# Mutations in a minibinder against a Flavobacteriaceae NlpE-like protein

The target is an NlpE-like protein from Flavobacteriaceae. The site considered here spans strands, loops and a short helical stretch, and mixes tyrosines and aliphatic side chains with charged residues.

Target sequence: MQKIIFIVLFQITTNCFSQELNCSAFKNGTFTYTDPDYADLLTIRTDSIQIDTYPKLNLEMTSTVTWLSDCKYQMVYTKVNDPKMQPIIGVKYVIEIIEINDNKIICQTDSGDVIIKQEMIKLK

Starting sequence of the 94-residue helical binder: GEEEAEELELLLMMLRNFFTSEELEEVIKMAKVGSKDPDSEAAKELRAILRKGEDSIGNKEVSKEVRKELKEFAEKNKDLFGDKYPDIIKVFSQ

The two are predicted to dock like this:
Amino acid sequence: MQKIIFIVLFQITTNCFSQELNCSAFKNGTFTYTDPDYADLLTIRTDSIQIDTYPKLNLEMTSTVTWLSDCKYQMVYTKVNDPKMQPIIGVKYVIEIIEINDNKIICQTDSGDVIIKQEMIKLK
Amino acid sequence: GEEEAEELELLLMMLRNFFTSEELEEVIKMAKVGSKDPDSEAAKELRAILRKGEDSIGNKEVSKEVRKELKEFAEKNKDLFGDKYPDIIKVFSQ
Repeated sequence: MQKIIFIVLFQITTNCFSQELNCSAFKNGTFTYTDPDYADLLTIRTDSIQIDTYPKLNLEMTSTVTWLSDCKYQMVYTKVNDPKMQPIIGVKYVIEIIEINDNKIICQTDSGDVIIKQEMIKLK
Repeated sequence: GEEEAEELELLLMMLRNFFTSEELEEVIKMAKVGSKDPDSEAAKELRAILRKGEDSIGNKEVSKEVRKELKEFAEKNKDLFGDKYPDIIKVFSQ
């Protein structure tokens, strides 16, 4: 009895929130992070490719992007310009935009081990 | 030297999605202290622990081991971290 009630309440809450989010403006663009430790990390995303650059280290990482739903995408690293970063090749992340506030988004990343939230700013 | 400091920054960039935001904040604090003397035994040990994190993406058992080693590392080097130690140990004692 209580399991059924709990499941129903969860479904109602989830449906109300997910139907309000329009992520179309954030599928492509140039982004950075609000965290000052990552403010120099620049993300450029197109329909199928994401390029992350960190000029301080002369680092460039390329990933493929596959949108799984309107606000959720998978990325897989395919190329890095530093051999020390080779272990990241093939690593897969699923990212969901869970909040939009003007030009800021909160992205939830499922790395398989943990769930991480990061705030990004769309620059253009 | 400079090569060792660069390696630590690359490891942190690789592992930015391995840790929760709370954990990553404390790992960055430890890395900043280690970067003052990148050739020290503490800095070498931290890099070795983080390299295990690189190998453990998607492996929960190794991920638990890495977090345990970070806790033990912080305890071993308590004096090095000074006033940063209480927050570091709180996060990795959960």

All structures and binding effects described here are predicted by computation, and none is measured. Each design is made from the running best and compared with it. The first running best is the starting binder, which has no reliable placement on the target. Residues belong to the binder unless identified as the target's.

## Design 1: isoleucine in place of Met14, aspartate in place of Arg16

Met14 and Arg16 lie in helix 1, with no contacts that can be assigned. The design is a poorer predicted binder than the start. It introduces a branched side chain and reverses a charge, but its placement is too uncertain to explain the decline.

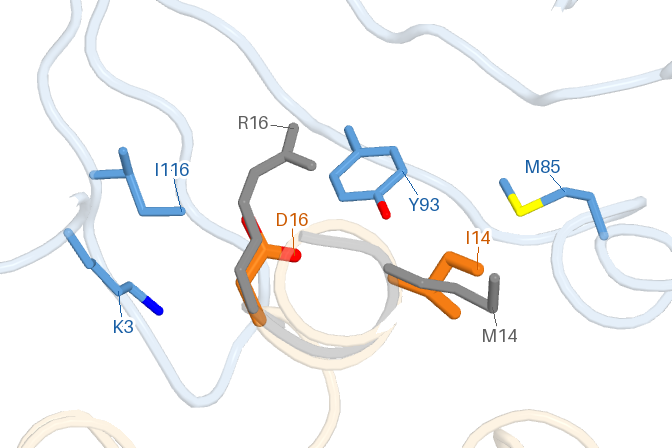
Aspartate in place of Arg16 and isoleucine in place of Met14 (old side chains gray, new orange), with target Met85, Tyr93 and Ile116 (blue) and the old binder laid onto the new pose. Only one of the repeated predictions is pictured each time, with dashes for its possible hydrogen bonds; the text counts only contacts that most of the models share.

## Design 2: isoleucine in place of Arg16, histidine in place of Asn17

Arg16 ends helix 1 and Asn17 begins the following loop, neither with dependable partners. Computed binding is essentially unchanged. Removing a positive charge and adding a ring leaves the binder's position unresolved.

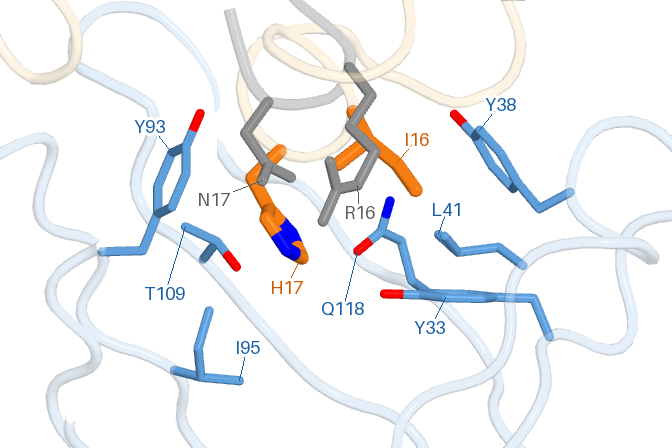
Isoleucine in place of Arg16 and histidine in place of Asn17, with target Tyr33, Tyr38, Tyr93 and Gln118.

## Design 3: valine in place of Leu24, lysine in place of Arg67

Leu24 sits in helix 2 and Arg67 in helix 4, and their contacts are undefined. Computed binding goes down. Both mutations shorten a side chain while preserving its character, and no trustworthy complex is available to suggest a cause.

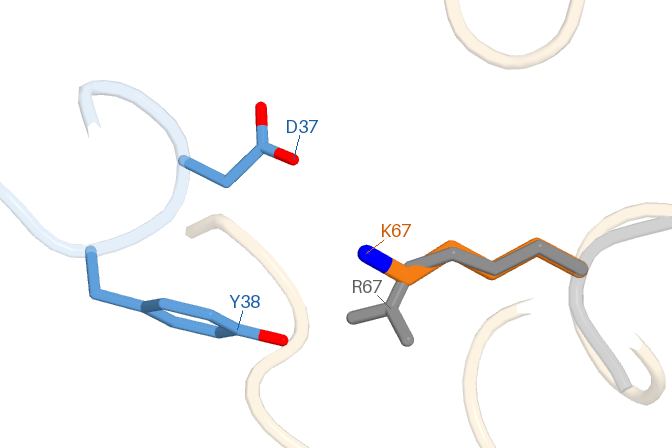
Lysine in place of Arg67, with target Asp37 and Tyr38 and the old binder superposed on the new pose.

## Design 4: glutamate in place of Leu10, alanine in place of Asn59

Leu10 of helix 1 and Asn59, in the loop before helix 4, likewise lack assignable partners. The result is a poorer predicted binder, again too uncertainly placed to interpret. The start remains the running best.

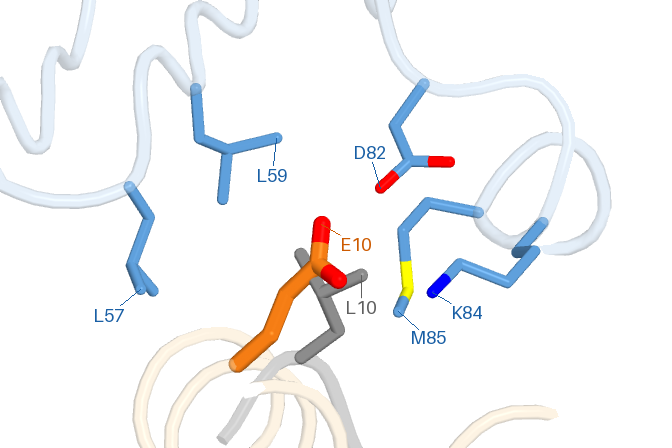
Glutamate in place of Leu10, with target Leu57, Asp82, Lys84 and Met85.

## Design 5: histidine in place of Phe18, lysine in place of Ile28

Phe18, in the loop after helix 1, and Ile28, in helix 2, are hydrophobic residues without established contacts. Computed binding goes up sharply, and this design becomes the running best.

The binder now takes a defined position. His18 hydrogen-bonds to target Tyr93 and Asp113 and rests against target Tyr93 and Ser111. Lys28 forms salt bridges with target Asp35 and Asp37 and lies against target Tyr38. A ring capable of hydrogen bonding and a positive charge plausibly suit these polar, acidic patches, although their separate contributions are unknown.

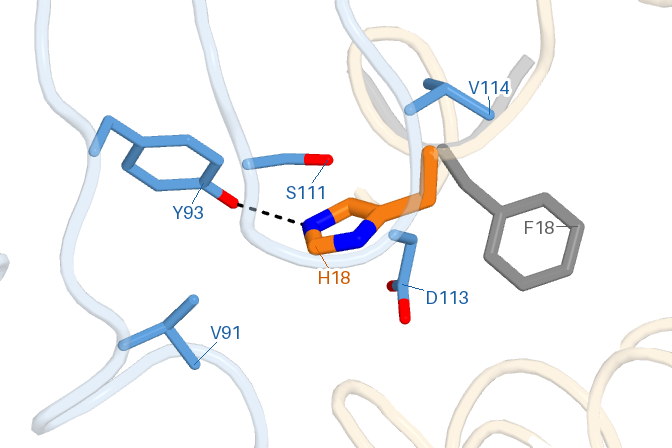
Histidine in place of Phe18, with target Tyr93, Ser111 and Asp113.

## Design 6: isoleucine in place of Leu24, glutamate in place of Asn59

Leu24 grazes target Tyr38, and Asn59 just reaches target Asp113. This design is a poorer predicted binder. Ile24 stays marginal and Glu59 finds no stable partner. Despite new contacts elsewhere, hydrogen bonds from Asn17 to target Ser111 and from His18 to target Asp113 disappear. An added negative charge near that aspartate may unsettle the region.

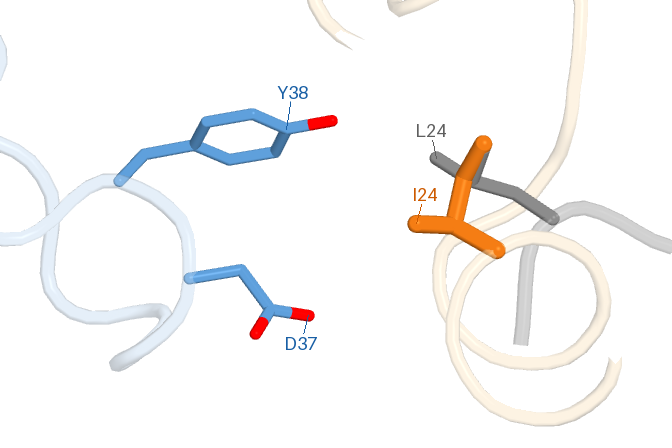
Isoleucine in place of Leu24, with target Asp37 and Tyr38.

## Design 7: phenylalanine in place of Asn17, valine in place of Leu24

Asn17 fits against target Tyr93 and Ile116, hydrogen-bonds to target Gln118 and makes a backbone hydrogen bond to target Ser111. Leu24 skims target Tyr38. Computed binding goes down steeply.

Phe17 retains only the contact with target Tyr93, while Val24 remains peripheral. The binder shifts, and His18 loses its hydrogen bond to target Tyr93. A bulky nonpolar ring is probably a poor substitute for the compact amide.

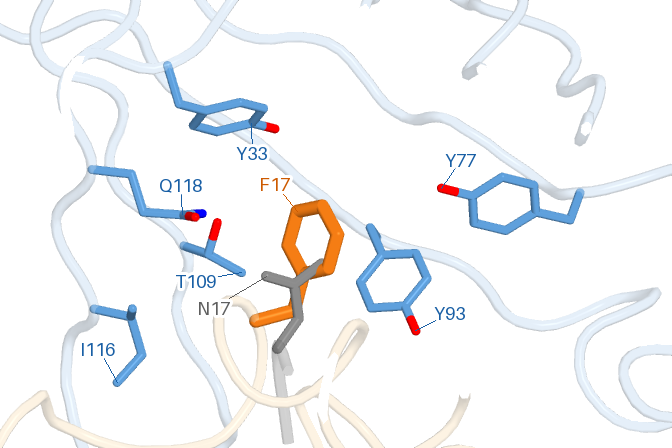
Phenylalanine in place of Asn17, with target Tyr93, Ile116 and Gln118.

## Design 8: lysine in place of Asn17 and of Ser21

Asn17 bonds to target Ser111 and Gln118, whereas Ser21 of helix 2 only brushes target Ile116 and Lys117. The pair gives a far poorer predicted binder.

Lys17 keeps the backbone bond but loses target Gln118 and Ile116. Lys21 forms salt bridges with target Asp35 and Asp37, yet the binder moves, breaking the bonds from Lys28 to target Asp35 and from His18 to target Asp113. Position 17 may again be too large, and Lys21 may compete with Lys28.

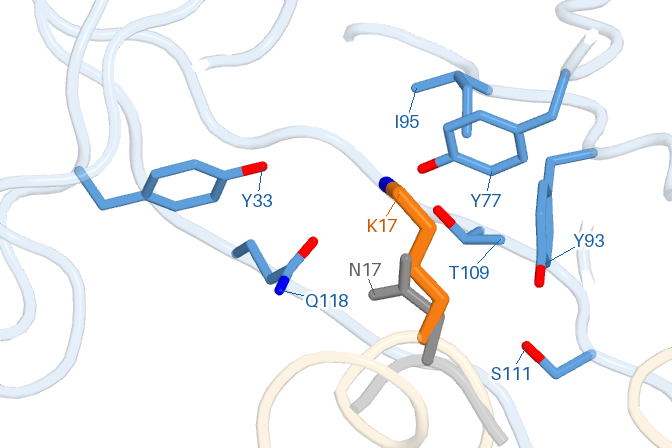
Lysine in place of Asn17, with target Tyr93, Ser111 and Gln118.

## Design 9: tryptophan in place of Leu24, alanine in place of Glu54

Leu24 scarcely reaches target Tyr38, and Glu54 of helix 3 lies against target Pro87. The design is a better predicted binder and becomes the running best, carrying both mutations forward alongside His18 and Lys28.

Trp24 hydrogen-bonds to target Tyr38, while Ala54 largely withdraws from the proline. Glu6 gains contact with target Leu57, and Arg16 bonds to target Tyr33. The benefit could come from the indole hydrogen bond, from removing a carboxylate beside a nonpolar surface, or from both.

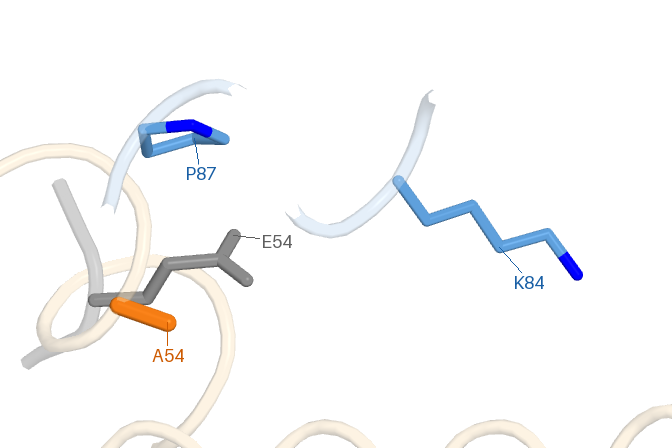
Alanine in place of Glu54, with target Lys84 and Pro87.

## Design 10: glutamate in place of Leu10, lysine in place of Arg16

Leu10 nestles among target Leu57, Leu59, Asp82, Lys84 and Met85. Arg16 bonds to target Tyr33 and leans on target Tyr38. Computed binding holds about level.

Glu10 loses both leucines and approaches the like charge of target Asp82, and Lys16 keeps only target Tyr38. New contacts may compensate, including Met13 with target Met85 and a hydrogen bond from Arg51 to the backbone of target Lys84.

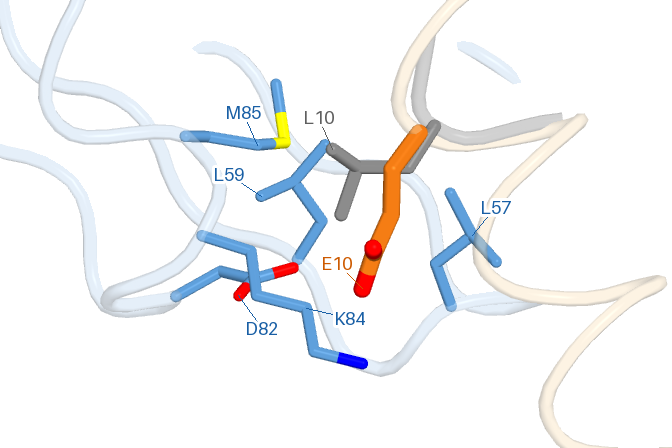
Glutamate in place of Leu10, with target Leu57, Leu59, Asp82 and Met85.

## Design 11: lysine in place of Glu6 and of Gly58

Glu6 of helix 1 rests on target Leu57, and loop residue Gly58 grazes target Asp113. Predicted binding hardly changes. Lys6 adds a salt bridge to target Asp82 and a bond to the backbone of target Leu57, while Lys58 meets target Val91. Losing the bond between His18 and target Asp113 may offset these additions.

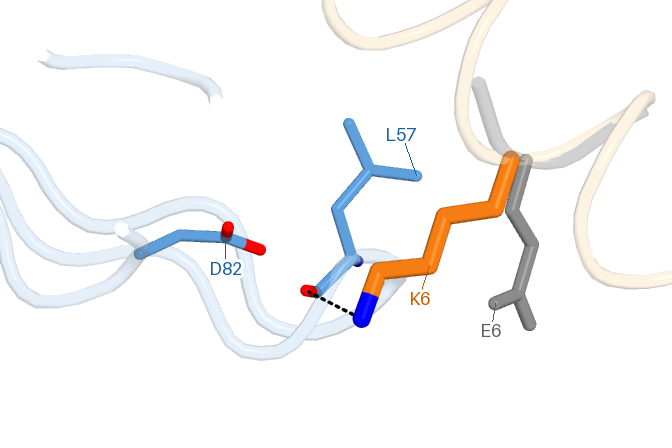
Lysine in place of Glu6, with target Leu57 and Asp82.

## Design 12: leucine in place of Glu6, aspartate in place of Asn17

Glu6 touches target Leu57, and Asn17 engages target Tyr93, Ser111, Ile116 and Gln118. This is a comparable predicted binder to the running best.

Leu6 makes only glancing contacts. Asp17 preserves both hydrogen bonds and the packing against target Ile116. Set beside phenylalanine and lysine, this suggests that position 17 depends on compact shape and hydrogen bonding more than on neutrality.

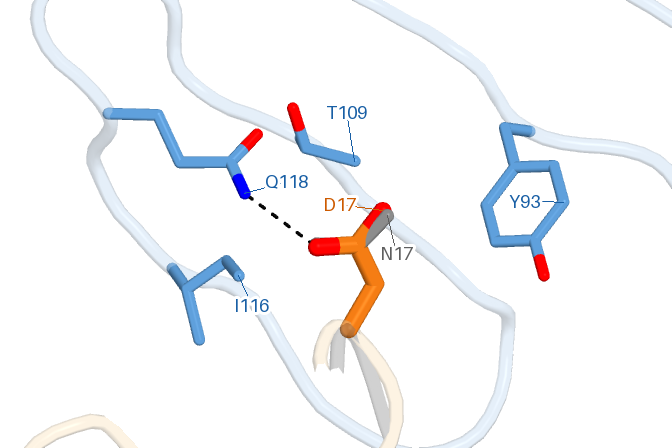
Aspartate in place of Asn17, with target Tyr93, Ile116 and Gln118.

## Design 13: asparagine in place of Glu6, aspartate in place of His18

Glu6 lies on target Leu57, while His18 links target Tyr93 and Asp113. Here computed binding goes down.

Asn6 keeps its contact. Asp18 holds target Tyr93 but loses target Asp113 and Ser111, and Arg16, Asn17 and Trp24 each lose a hydrogen bond. A carboxylate is likely to be unwelcome beside the target aspartate, to which histidine can donate a hydrogen bond.

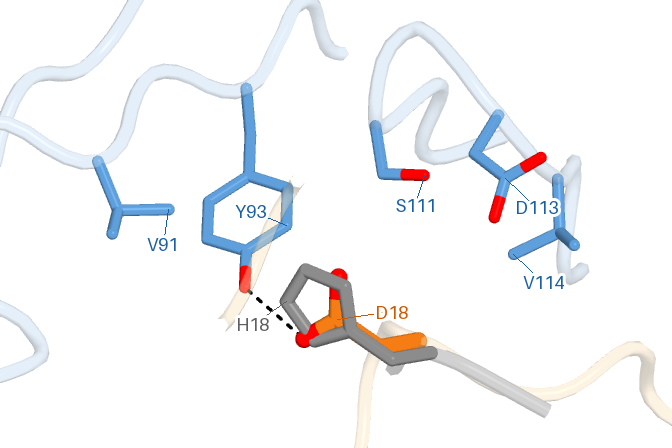
Aspartate in place of His18, with target Tyr93, Ser111 and Asp113.

## Design 14: tryptophan in place of Met14, serine in place of Lys60

Met14 lies against Met85 and Pro87 in the target's helical stretch. Lys60 of helix 4 brushes target Gly112 and Asp113. The outcome is a poorer predicted binder. Trp14 keeps both partners and adds target Ile88, and Ser60 stays peripheral, so the contacts do not explain the decline.

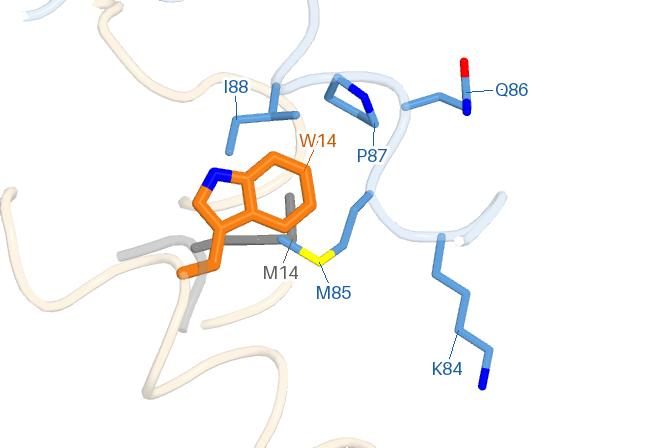
Tryptophan in place of Met14, with target Met85, Pro87 and Ile88.

## Design 15: phenylalanine in place of Met13, valine in place of Trp24

Met13 of helix 1 contacts target Tyr38 and Tyr54, and Trp24 bonds to the first of these. Computed binding stays much the same.

Phe13 additionally reaches target Leu41, Leu57, Leu59, Met61 and Met85, while Val24 has no lasting contact. Fuller hydrophobic packing may balance the loss of tryptophan, or neither mutation may matter much.

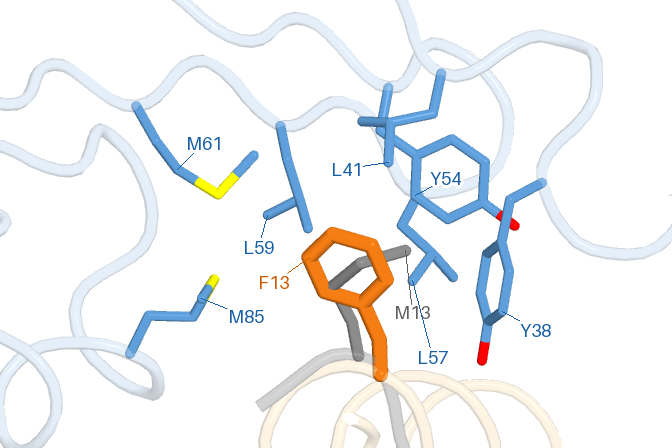
Phenylalanine in place of Met13, with target Tyr38, Tyr54, Leu59 and Met85.

## Design 16: tryptophan in place of Met14, asparagine in place of Lys60

Met14 rests on target Met85 and Pro87, with Lys60 at the edge of target Gly112 and Asp113. Computed binding goes down.

Trp14 trades target Pro87 for target Lys84, which Leu10 no longer touches. Asn60 remains marginal, and His18 loses its bond to target Asp113. The rigid indole may fit awkwardly, but both Trp14 designs also remove a positive charge near that aspartate, so the cause is unresolved.

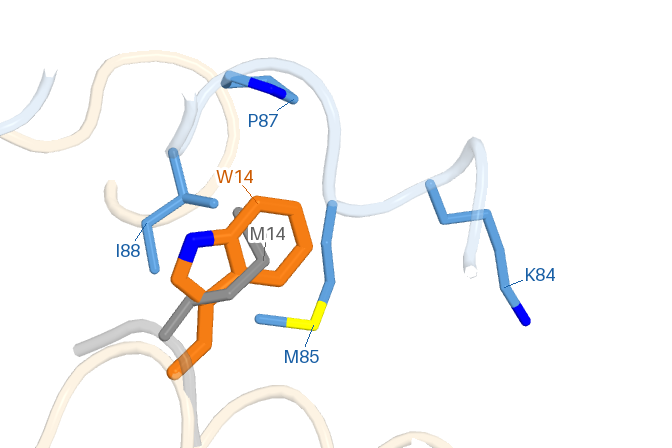
Tryptophan in place of Met14, with target Lys84, Met85 and Pro87.

## Design 17: isoleucine in place of Leu10, aspartate in place of Arg16

Leu10 spans target Leu57, Leu59, Asp82, Lys84 and Met85, and Arg16 engages target Tyr33 and Tyr38. No clear change in predicted binding follows. Ile10 keeps only target Lys84 and Met85, and Asp16 hydrogen-bonds to target Tyr38. Extra packing by Met13, Met14 and Ile57 may make up the difference.

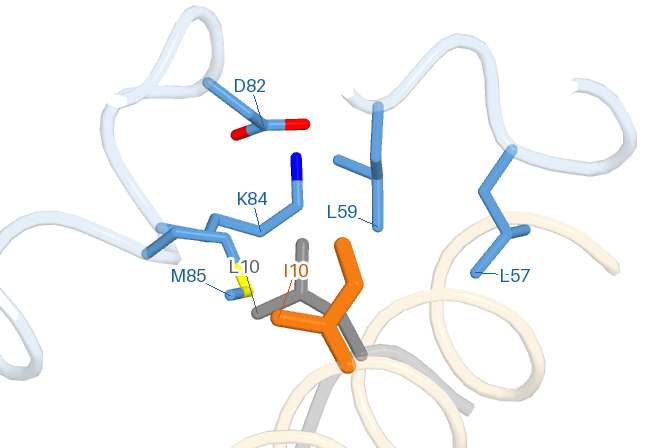
Isoleucine in place of Leu10, with target Leu59, Lys84 and Met85.

## Design 18: isoleucine in place of Leu10, glutamine in place of Trp24

Leu10 occupies the patch around target Leu59 and Met85, and Trp24 bonds to target Tyr38. The design is neither a better nor a poorer predicted binder. Ile10 retains part of the packing, Gln24 preserves the hydrogen bond, and Lys28 settles against target Asp37 and Tyr38. A large ring therefore appears dispensable at position 24.

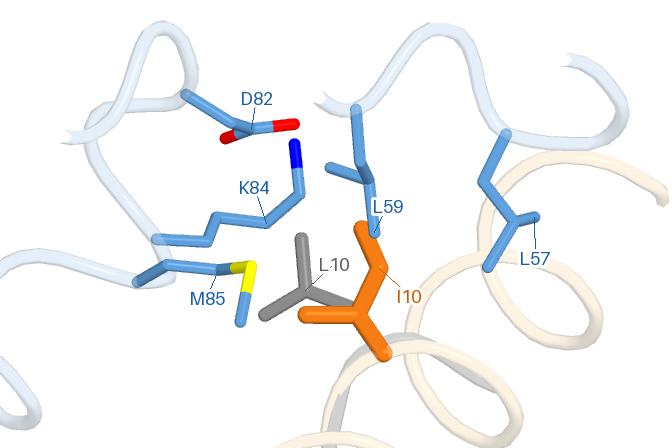
Isoleucine in place of Leu10, with target Leu57, Leu59 and Met85.

## Design 19: arginine in place of Met14, serine in place of Thr20

Met14 contacts target Met85 and Pro87, and loop residue Thr20 sits against target Val114. Computed binding is about unchanged. Arg14 keeps both partners, perhaps because its flexible aliphatic stem mimics methionine, while Ser20 only skims target Val114 and Ile116.

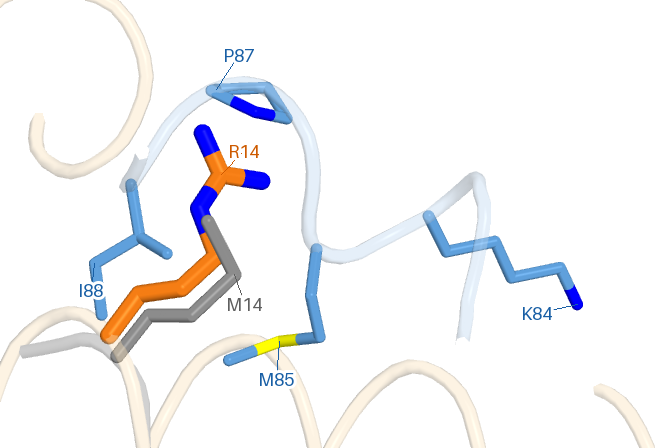
Arginine in place of Met14, with target Met85 and Pro87.

## The final design and the target's preferences

The best predicted binder overall is design 9, far ahead of the start and with a confidently modelled interface. It carries histidine in place of Phe18, tryptophan in place of Leu24, lysine in place of Ile28 and alanine in place of Glu54.

Final sequence: GEEEAEELELLLMMLRNHFTSEEWEEVKKMAKVGSKDPDSEAAKELRAILRKGADSIGNKEVSKEVRKELKEFAEKNKDLFGDKYPDIIKVFSQ

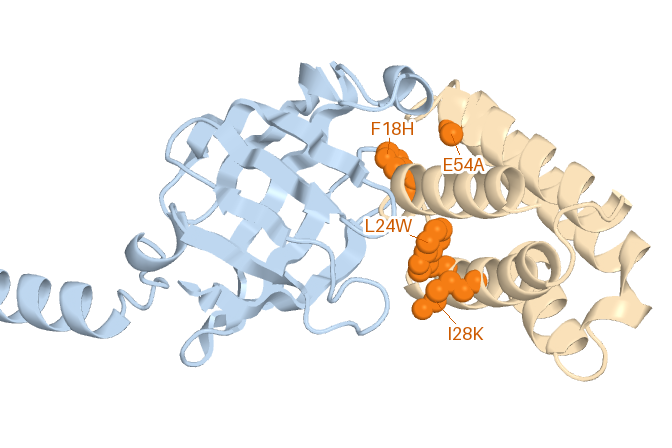
The final complex, with the target pale blue, the binder pale orange and side chains that differ from the start as orange spheres.

The predictions favor a closely fitted polar loop after helix 1. Position 17 suits a compact hydrogen-bonding residue, asparagine or aspartate, facing target Gln118. Position 18 suits histidine, which links target Tyr93 and Asp113. In helix 2, they favor lysine at 28 opposite target Asp37, and accept tryptophan or glutamine at 24 as a partner for target Tyr38. A small, neutral alanine at 54 accompanies the gain in design 9. Because the mutations come in pairs, these individual assignments remain inferences.

Helix 1 supplies the hydrophobic contact through positions 10, 13 and 14, covering target Tyr38, Tyr54, Leu57, Leu59, Met85 and Pro87. Leucine and two methionines serve here, although this face tolerates several substitutions, as do positions 6 and 16.

The predictions disfavor designs with phenylalanine or lysine at 17, an acidic residue at 18 or 59 near target Asp113, or tryptophan at 14 combined with loss of Lys60. Additional salt bridges or broader packing do not necessarily raise computed binding, particularly when the loop's hydrogen bonds are lost along the way.